# A nanobody against a DUF3572 domain-containing protein

The target is a DUF3572 domain-containing protein from a Hyphomicrobiales bacterium.

Target sequence: MKVVNRLKVPRTKSGLNFQEAETVGAAGFSFLASEPEYFSRFASITGIDLSDVAETAGTREFLGGVLEYLMNDESLLLSFCQNNNFQPASVRSAQLILSGNNSEH

Starting nanobody, numbered sequentially along the chain: QVQLVESGGGLVQAGGSLRLSCGASGTTSGIFVTGWYRQASGKQRELVASIFSSGFTNYADSVKGRFTISRDNAKNTVYLQMNSLKPEDTAVYYCKANTLRDGYVNSYWGQGTQVTVSS

Predicted structure:
């Protein structure tokens, strides 16, 4: 086993980075895709086709949109959080990181 | 209540360009997705492009590489830049906005703007 001296990065205090946010976003998409009713509703609202998503599902903006969708439906968000052991605050943080257009205030 | 007004349509020669605008007014907070749809005479309305509030863009295969959807949040306006137009792009173009709040979705449509591409 290799022990590595990691350089500490003092600026991001909560530790949530783009990779961690992408992991939450990917879990959000998997949750929507796990049930035909969830994905069908998402697709009808957004115009997304499942075949198109396979090519673009990794983009930051797509995953941010998925989390924004979940954040706007409290019942669905709570089911997602419980199934994946996330706190809603962590999902909100991930959504803001992935969207890239939120104010820092 | 959201109201959408399309503009920028017209007659253009094949190979030409047009920019469509969709201005949103009313209670525009909560718009999650805005899209452009088109309906050619005698055909079903089809998605052309959509843009999420997050900035993600989606395009129909038939317009990829030729059309670009974009948004100006300060003006509450979504644009469709249409380049390399073909006669098969002739249609009425409609703007649609979907709001999402507390799990409820509402859809709003504009009145449409005609695009005619002559050969």

Nothing here is measured: structures and binding effects alike are computational predictions.

## The CDR3 backbone

The Leu100Met/Gly103Tyr mutant shows a steep fall in predicted affinity from the start, our first working design. Leu100 normally rests on target Tyr69 and Asn72, while the Gly103 backbone hydrogen-bonds to target Arg41 and Asn72. The mutant cannot be placed reliably, perhaps because a ring at 103 crowds this close approach.

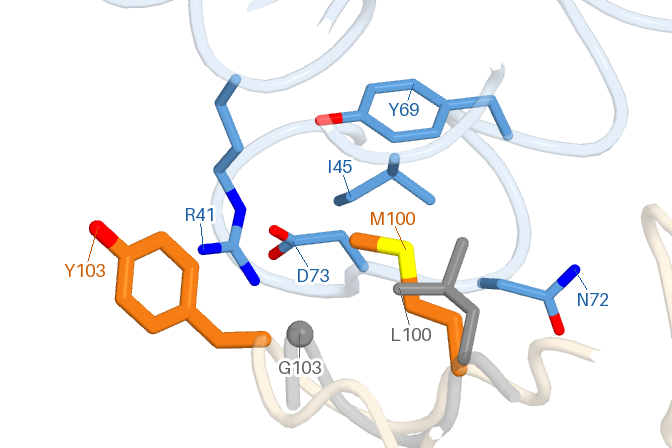
Leu100Met/Gly103Tyr, with old side chains in gray, new ones in orange, and target residues including Arg41, Tyr69 and Asn72 in blue. These views use one predicted model apiece and draw its polar contacts as dashes; the discussion ignores those that don't recur across predictions.

Carrying Asp102Ile/Gly103Ala, the binder is predicted to bind far worse than the working design. Both original residues hydrogen-bond to target Asn72, main chain to main chain, and no convincing pose survives their replacement. Such bonds depend on loop shape, which a branched side chain or the loss of glycine could disturb.

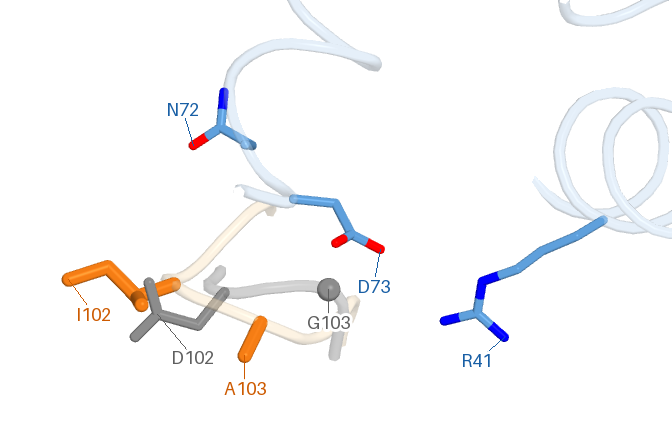
Asp102Ile/Gly103Ala beside target Arg41, Asn72 and Asp73.

## The hydrophobic center and its borders

Phe52Tyr/Ser53Phe brings a large predicted loss of affinity. In CDR2, Phe52 lies against target Phe42, Thr46, Ile48 and Gly65, and Ser53 hydrogen-bonds to target Glu68. The new pose is uncertain, but the pair adds a hydroxyl at a largely nonpolar patch and removes one that had a partner.

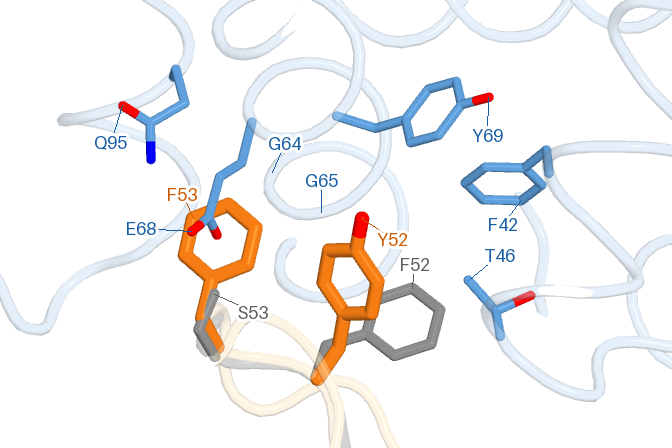
Phe52Tyr/Ser53Phe laid onto the earlier pose, near target Phe42, Thr46 and Glu68.

Relative to the working design, Phe52Trp/Val105Pro strengthens the modelled association. The indole keeps the phenyl ring's contacts and also reaches target Phe62, plausibly filling the patch better. In CDR3, Val105 lay on target Ile45, whereas proline only grazes target Arg41. Neither change can be credited alone, and both enter the working design.

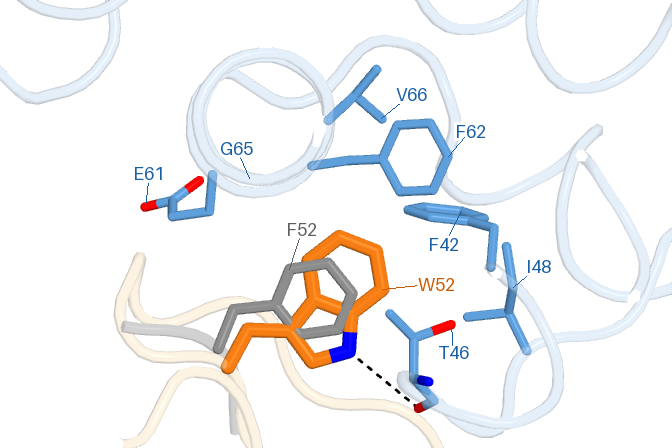
Phe52Trp among target Phe42, Thr46, Ile48, Phe62 and Gly65.

The Phe32Asn/Asn98Arg form is predicted to perform far worse than this new working design. Phe32 in CDR1 covers target Ile45, Glu68 and Tyr69, and Asn98 in CDR3 touches that same isoleucine and bonds to its backbone. Without a dependable pose, lost nonpolar surface and arginine's bulk are both candidate causes.

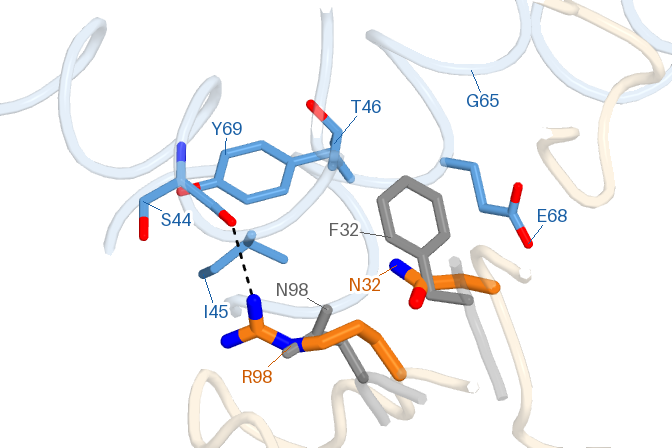
Phe32Asn/Asn98Arg near target Ile45, Glu68 and Tyr69.

If the binder acquires Val33Glu/Lys96Leu, the complex is expected to be much less stable. Val33 in CDR1 sits on target Thr46, while Lys96 in CDR3 scarcely reaches target Ser44. The mutant's contacts are unresolved, though burying a carboxylate in valine's place would probably be costly.

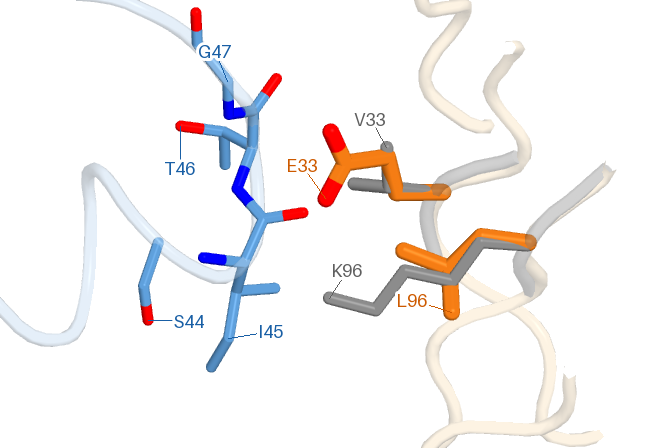
Val33Glu/Lys96Leu overlaid on the earlier pose, beside target Ser44 and Thr46.

The CDR2 mutant Asn58Glu/Tyr59Phe registers a sharp drop in computed affinity. Asn58 leans on target Ile48, and Tyr59 has no lasting contact. No clear binding mode emerges, but glutamate may be repelled by the nearby target Asp49 and Asp52.

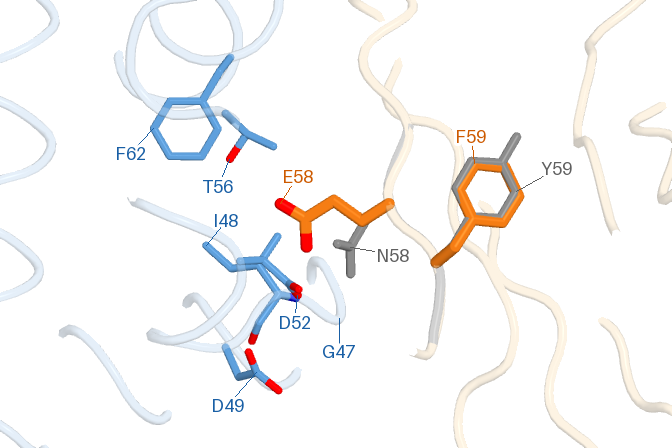
Asn58Glu/Tyr59Phe laid onto the earlier pose, near target Ile48, Asp49 and Asp52.

With Trp52Met/Ser53Ile, predicted binding is severely impaired, and the binder's placement becomes doubtful. Flexible methionine may be a poor substitute for the broad indole against target Phe42 and Phe62, and isoleucine cannot reproduce the serine hydroxyl's bond to target Glu68.

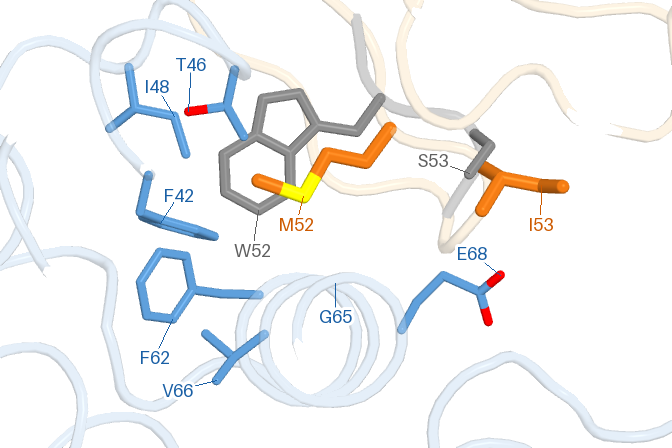
Trp52Met/Ser53Ile with target Phe42, Phe62 and Glu68.

Phe56Met/Leu100Phe gives a large loss in predicted affinity. Phe56 in CDR2 nestles among target Ile48, Thr56, Glu61 and Phe62, while Leu100 meets target Tyr69 and Asn72. Removing one ring or adding the other could spoil the fit, and the model is too uncertain to say which.

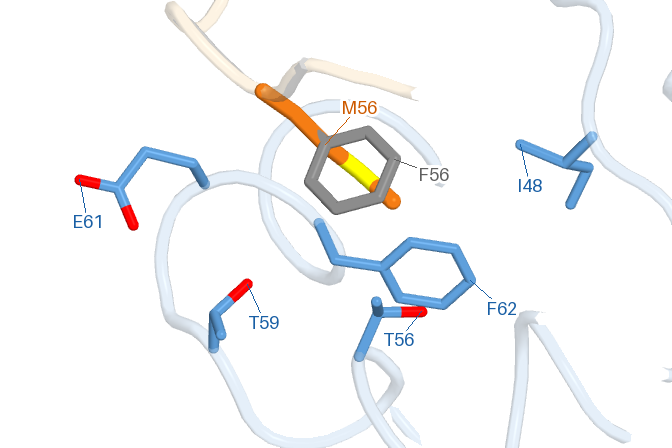
Phe56Met overlaid on the earlier pose, among target Ile48, Thr56, Glu61 and Phe62.

## Around target Thr46, Glu68 and Tyr69

Compared with the working design, Phe32Tyr/Ser50Glu greatly weakens the predicted association and leaves no trustworthy pose. Tyrosine adds a hydroxyl where Phe32 meets target Ile45, Glu68 and Tyr69. In CDR2, Ser50 bonds to the backbone of target Thr46, a role that a longer, charged glutamate probably cannot fill.

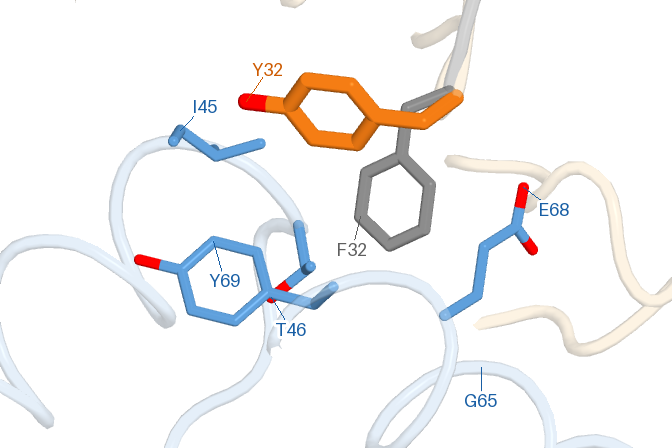
Phe32Tyr laid onto the earlier pose, against target Ile45, Glu68 and Tyr69.

The Ser53Lys/Arg101Ala form fares worse than the working design in the prediction. Lysine replaces serine's hydrogen bond to target Glu68 with packing and a salt bridge, and CDR3 position 101 only brushes target Asn72 before and after. However, binder Phe32 loses target Ile45, so the new ion pair may come at the expense of neighboring packing.

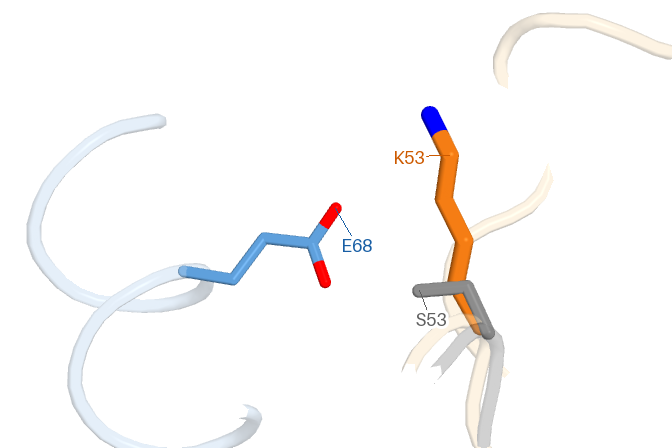
Ser53Lys beside target Glu68.

Should the binder take on Val33Thr/Trp52His, the computed complex becomes far less stable. The original residues both contact target Thr46, with Trp52 extending across the hydrophobic center. Their replacements cannot be located with confidence, but both are more polar, and histidine offers much less surface to bury.

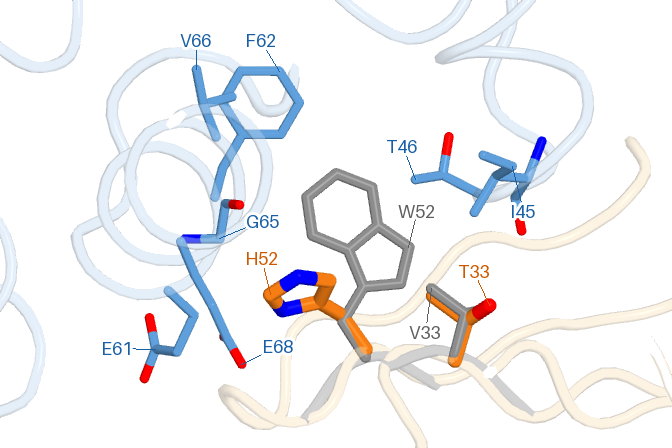
Val33Thr/Trp52His overlaid on the earlier pose, near target Thr46, Phe62 and Gly65.

For Phe32Leu/Ser107Ala, predicted affinity goes up. Leucine keeps target Glu68 and Tyr69 but gives up Ile45, and CDR3 position 107 makes no steady contact either way. Binder Asn98 also loses its hold on target Ile45, and binder Asp102 comes near the like-charged target Glu74. The contacts do not explain this gain. Both changes are carried forward.

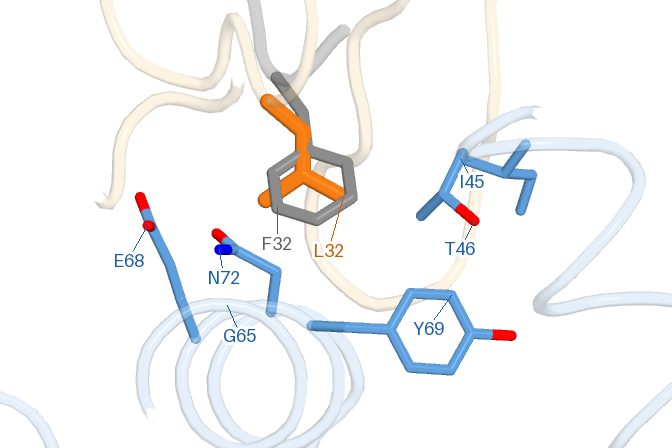
Phe32Leu with target Ile45, Glu68 and Tyr69.

## The acidic edges

Carrying Asn58Arg/Tyr104Asp, the binder improves on the working design in predicted binding. Asn58 by now only skims target Asp52, whereas arginine forms a salt bridge with it, lies along target Ile48 and bonds to the backbone of target Gly47. CDR3 position 104 stays in marginal contact with target Arg41. Arginine looks the likelier contributor, though it is not tested alone, and both changes join the working design.

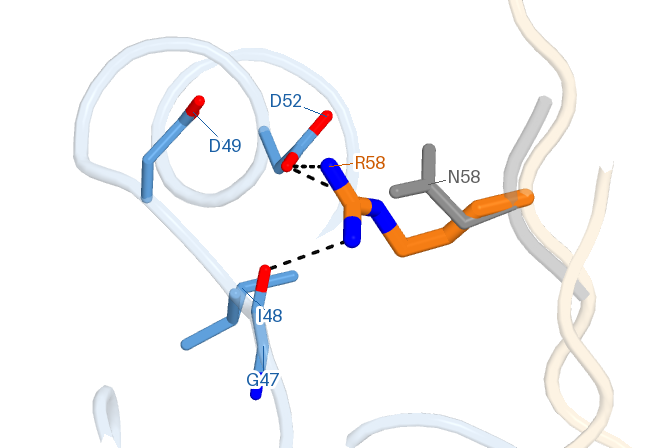
Asn58Arg beside target Gly47, Ile48 and Asp52.

Ser53Thr/Asp102Asn leaves predicted affinity about level. Threonine preserves the hydrogen bond to target Glu68. Asparagine keeps the bonds to the backbones of target Asn72 and Glu74 while removing a negative charge near target Asp73 and Glu74. That repulsion may therefore cost little, unless the changes offset each other. The working design stays as it is.

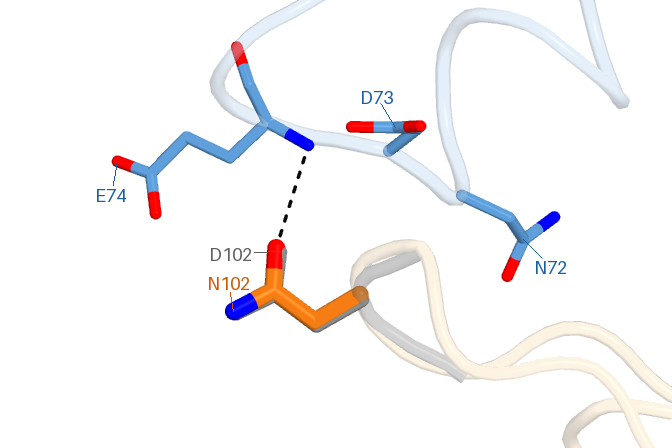
Asp102Asn next to target Asn72, Asp73 and Glu74.

## The central patch and the Ile45 flank

Set against the working design, Trp52Asn/Ser54Asp drastically weakens the modelled association, with no reliable pose. Asparagine gives up the indole's broad packing surface. Ser54 in CDR2 fits against target Gly64 and Ser99 and bonds to the backbones of target Glu61, Gly65 and Gly100, a snug setting that probably suits a carboxylate poorly.

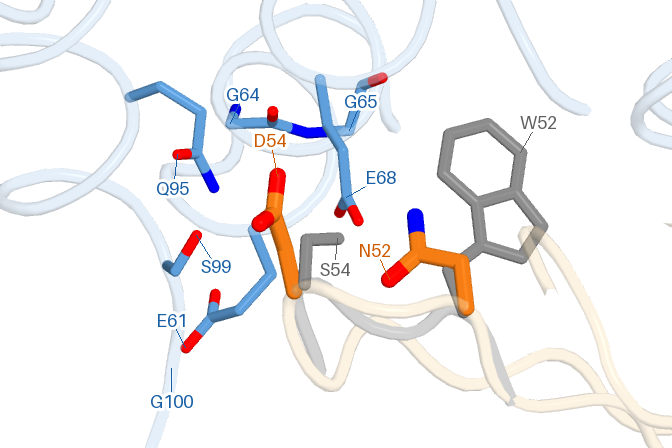
Trp52Asn/Ser54Asp laid onto the earlier pose, near target Glu61, Gly65, Ser99 and Gly100.

The Trp52Phe/Pro105Val form is predicted to perform far below the working design. It shrinks the ring that reaches target Phe62 and removes a proline that now rests on target Ile45. These are the starting residues, yet restoring them yields no secure pose, suggesting that the later changes rely on Trp52, Pro105 or both.

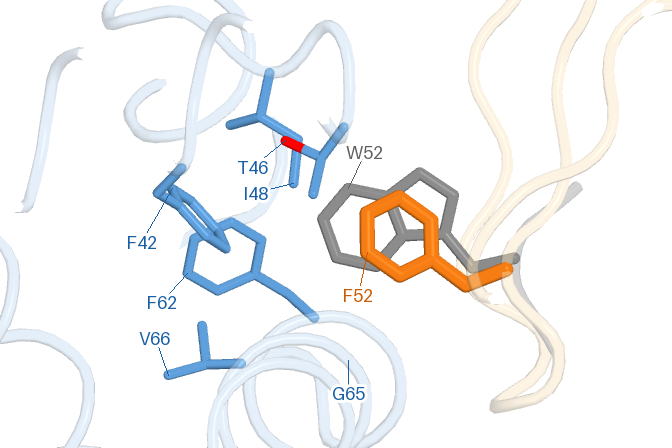
Trp52Phe among target Phe42, Thr46, Ile48 and Phe62.

Given Leu32Ala/Arg101Pro, the complex is expected to be much less stable. Alanine loses leucine's packing on target Glu68 and Tyr69 and merely grazes Ile45, while position 101 trades a glancing contact with target Asn72 for one with Arg41. Binder Asp102 and Gly103 lose their backbone bonds to target Asn72, possibly because proline reshapes CDR3, and binder Ser54 slips off target Gly64.

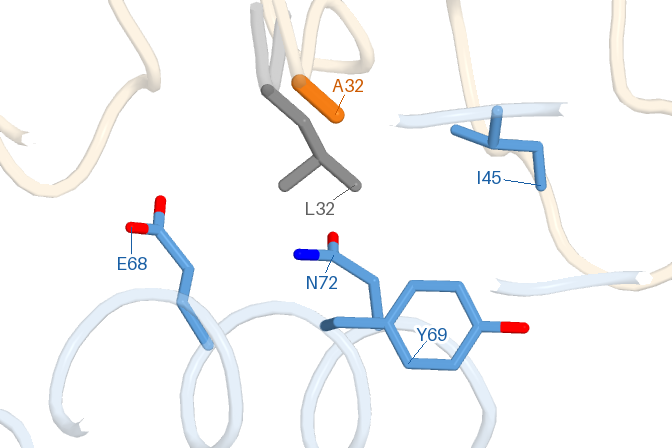
Leu32Ala near target Ile45, Glu68, Tyr69 and Asn72.

The Ile31Leu/Pro105Trp mutant comes out lower in predicted affinity. CDR1 position 31 hardly reaches target Glu68 in either form. Tryptophan keeps proline's contact with target Ile45 and adds Ser44, and binder Trp52 gains a bond to the backbone of target Thr46. Binder Ser54 again loses target Gly64, so the added bulk may shift the binder unfavorably despite the new contacts.

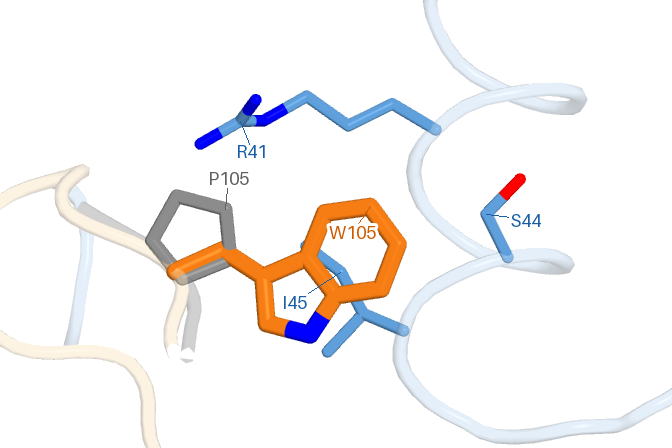
Pro105Trp beside target Arg41, Ser44 and Ile45.

## The whole interface

The best design combines Phe32Leu/Phe52Trp/Asn58Arg/Tyr104Asp/Val105Pro/Ser107Ala. Its interface is modelled with confidence, and it is predicted to bind far better than the start.

Final sequence: QVQLVESGGGLVQAGGSLRLSCGASGTTSGILVTGWYRQASGKQRELVASIWSSGFTRYADSVKGRFTISRDNAKNTVYLQMNSLKPEDTAVYYCKANTLRDGDPNAYWGQGTQVTVSS

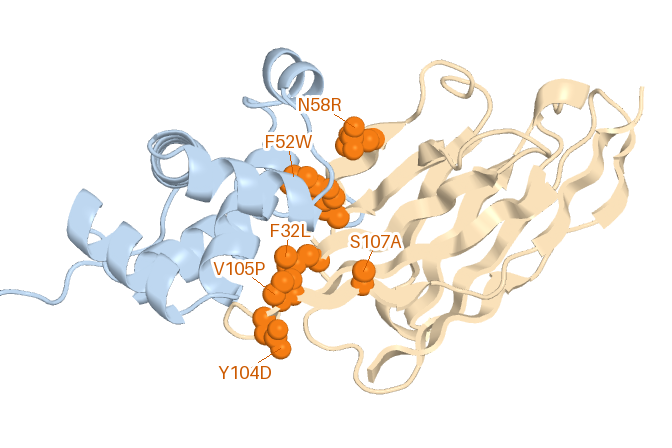
The final complex, with the target in pale blue, the binder in pale orange and side chains that differ from the start as orange spheres.

The predictions favor a large aromatic surface in CDR2, with binder Trp52 and Phe56 together covering target Phe42, Thr46, Ile48 and Phe62. Around it they favor moderate nonpolar side chains: Leu32 and Leu100 on target Tyr69, Val33 on target Thr46, and Pro105 on target Ile45.

The preferred polar contacts are a small hydroxyl side chain at binder position 53 for target Glu68, serine at 54 against the target backbone, and arginine at 58 facing target Asp52. CDR3 does best with its backbone paired to target Asn72, using aspartate or asparagine at 102 and glycine at 103.

Because the changes come in pairs, each positional preference is an inference. With that caution, the predictions argue against smaller or more polar residues at binder position 52, acids at 33, 50, 54 or 58, extra bulk at 53, 103 or 105, and changes likely to bend the CDR3 backbone away from target Asn72.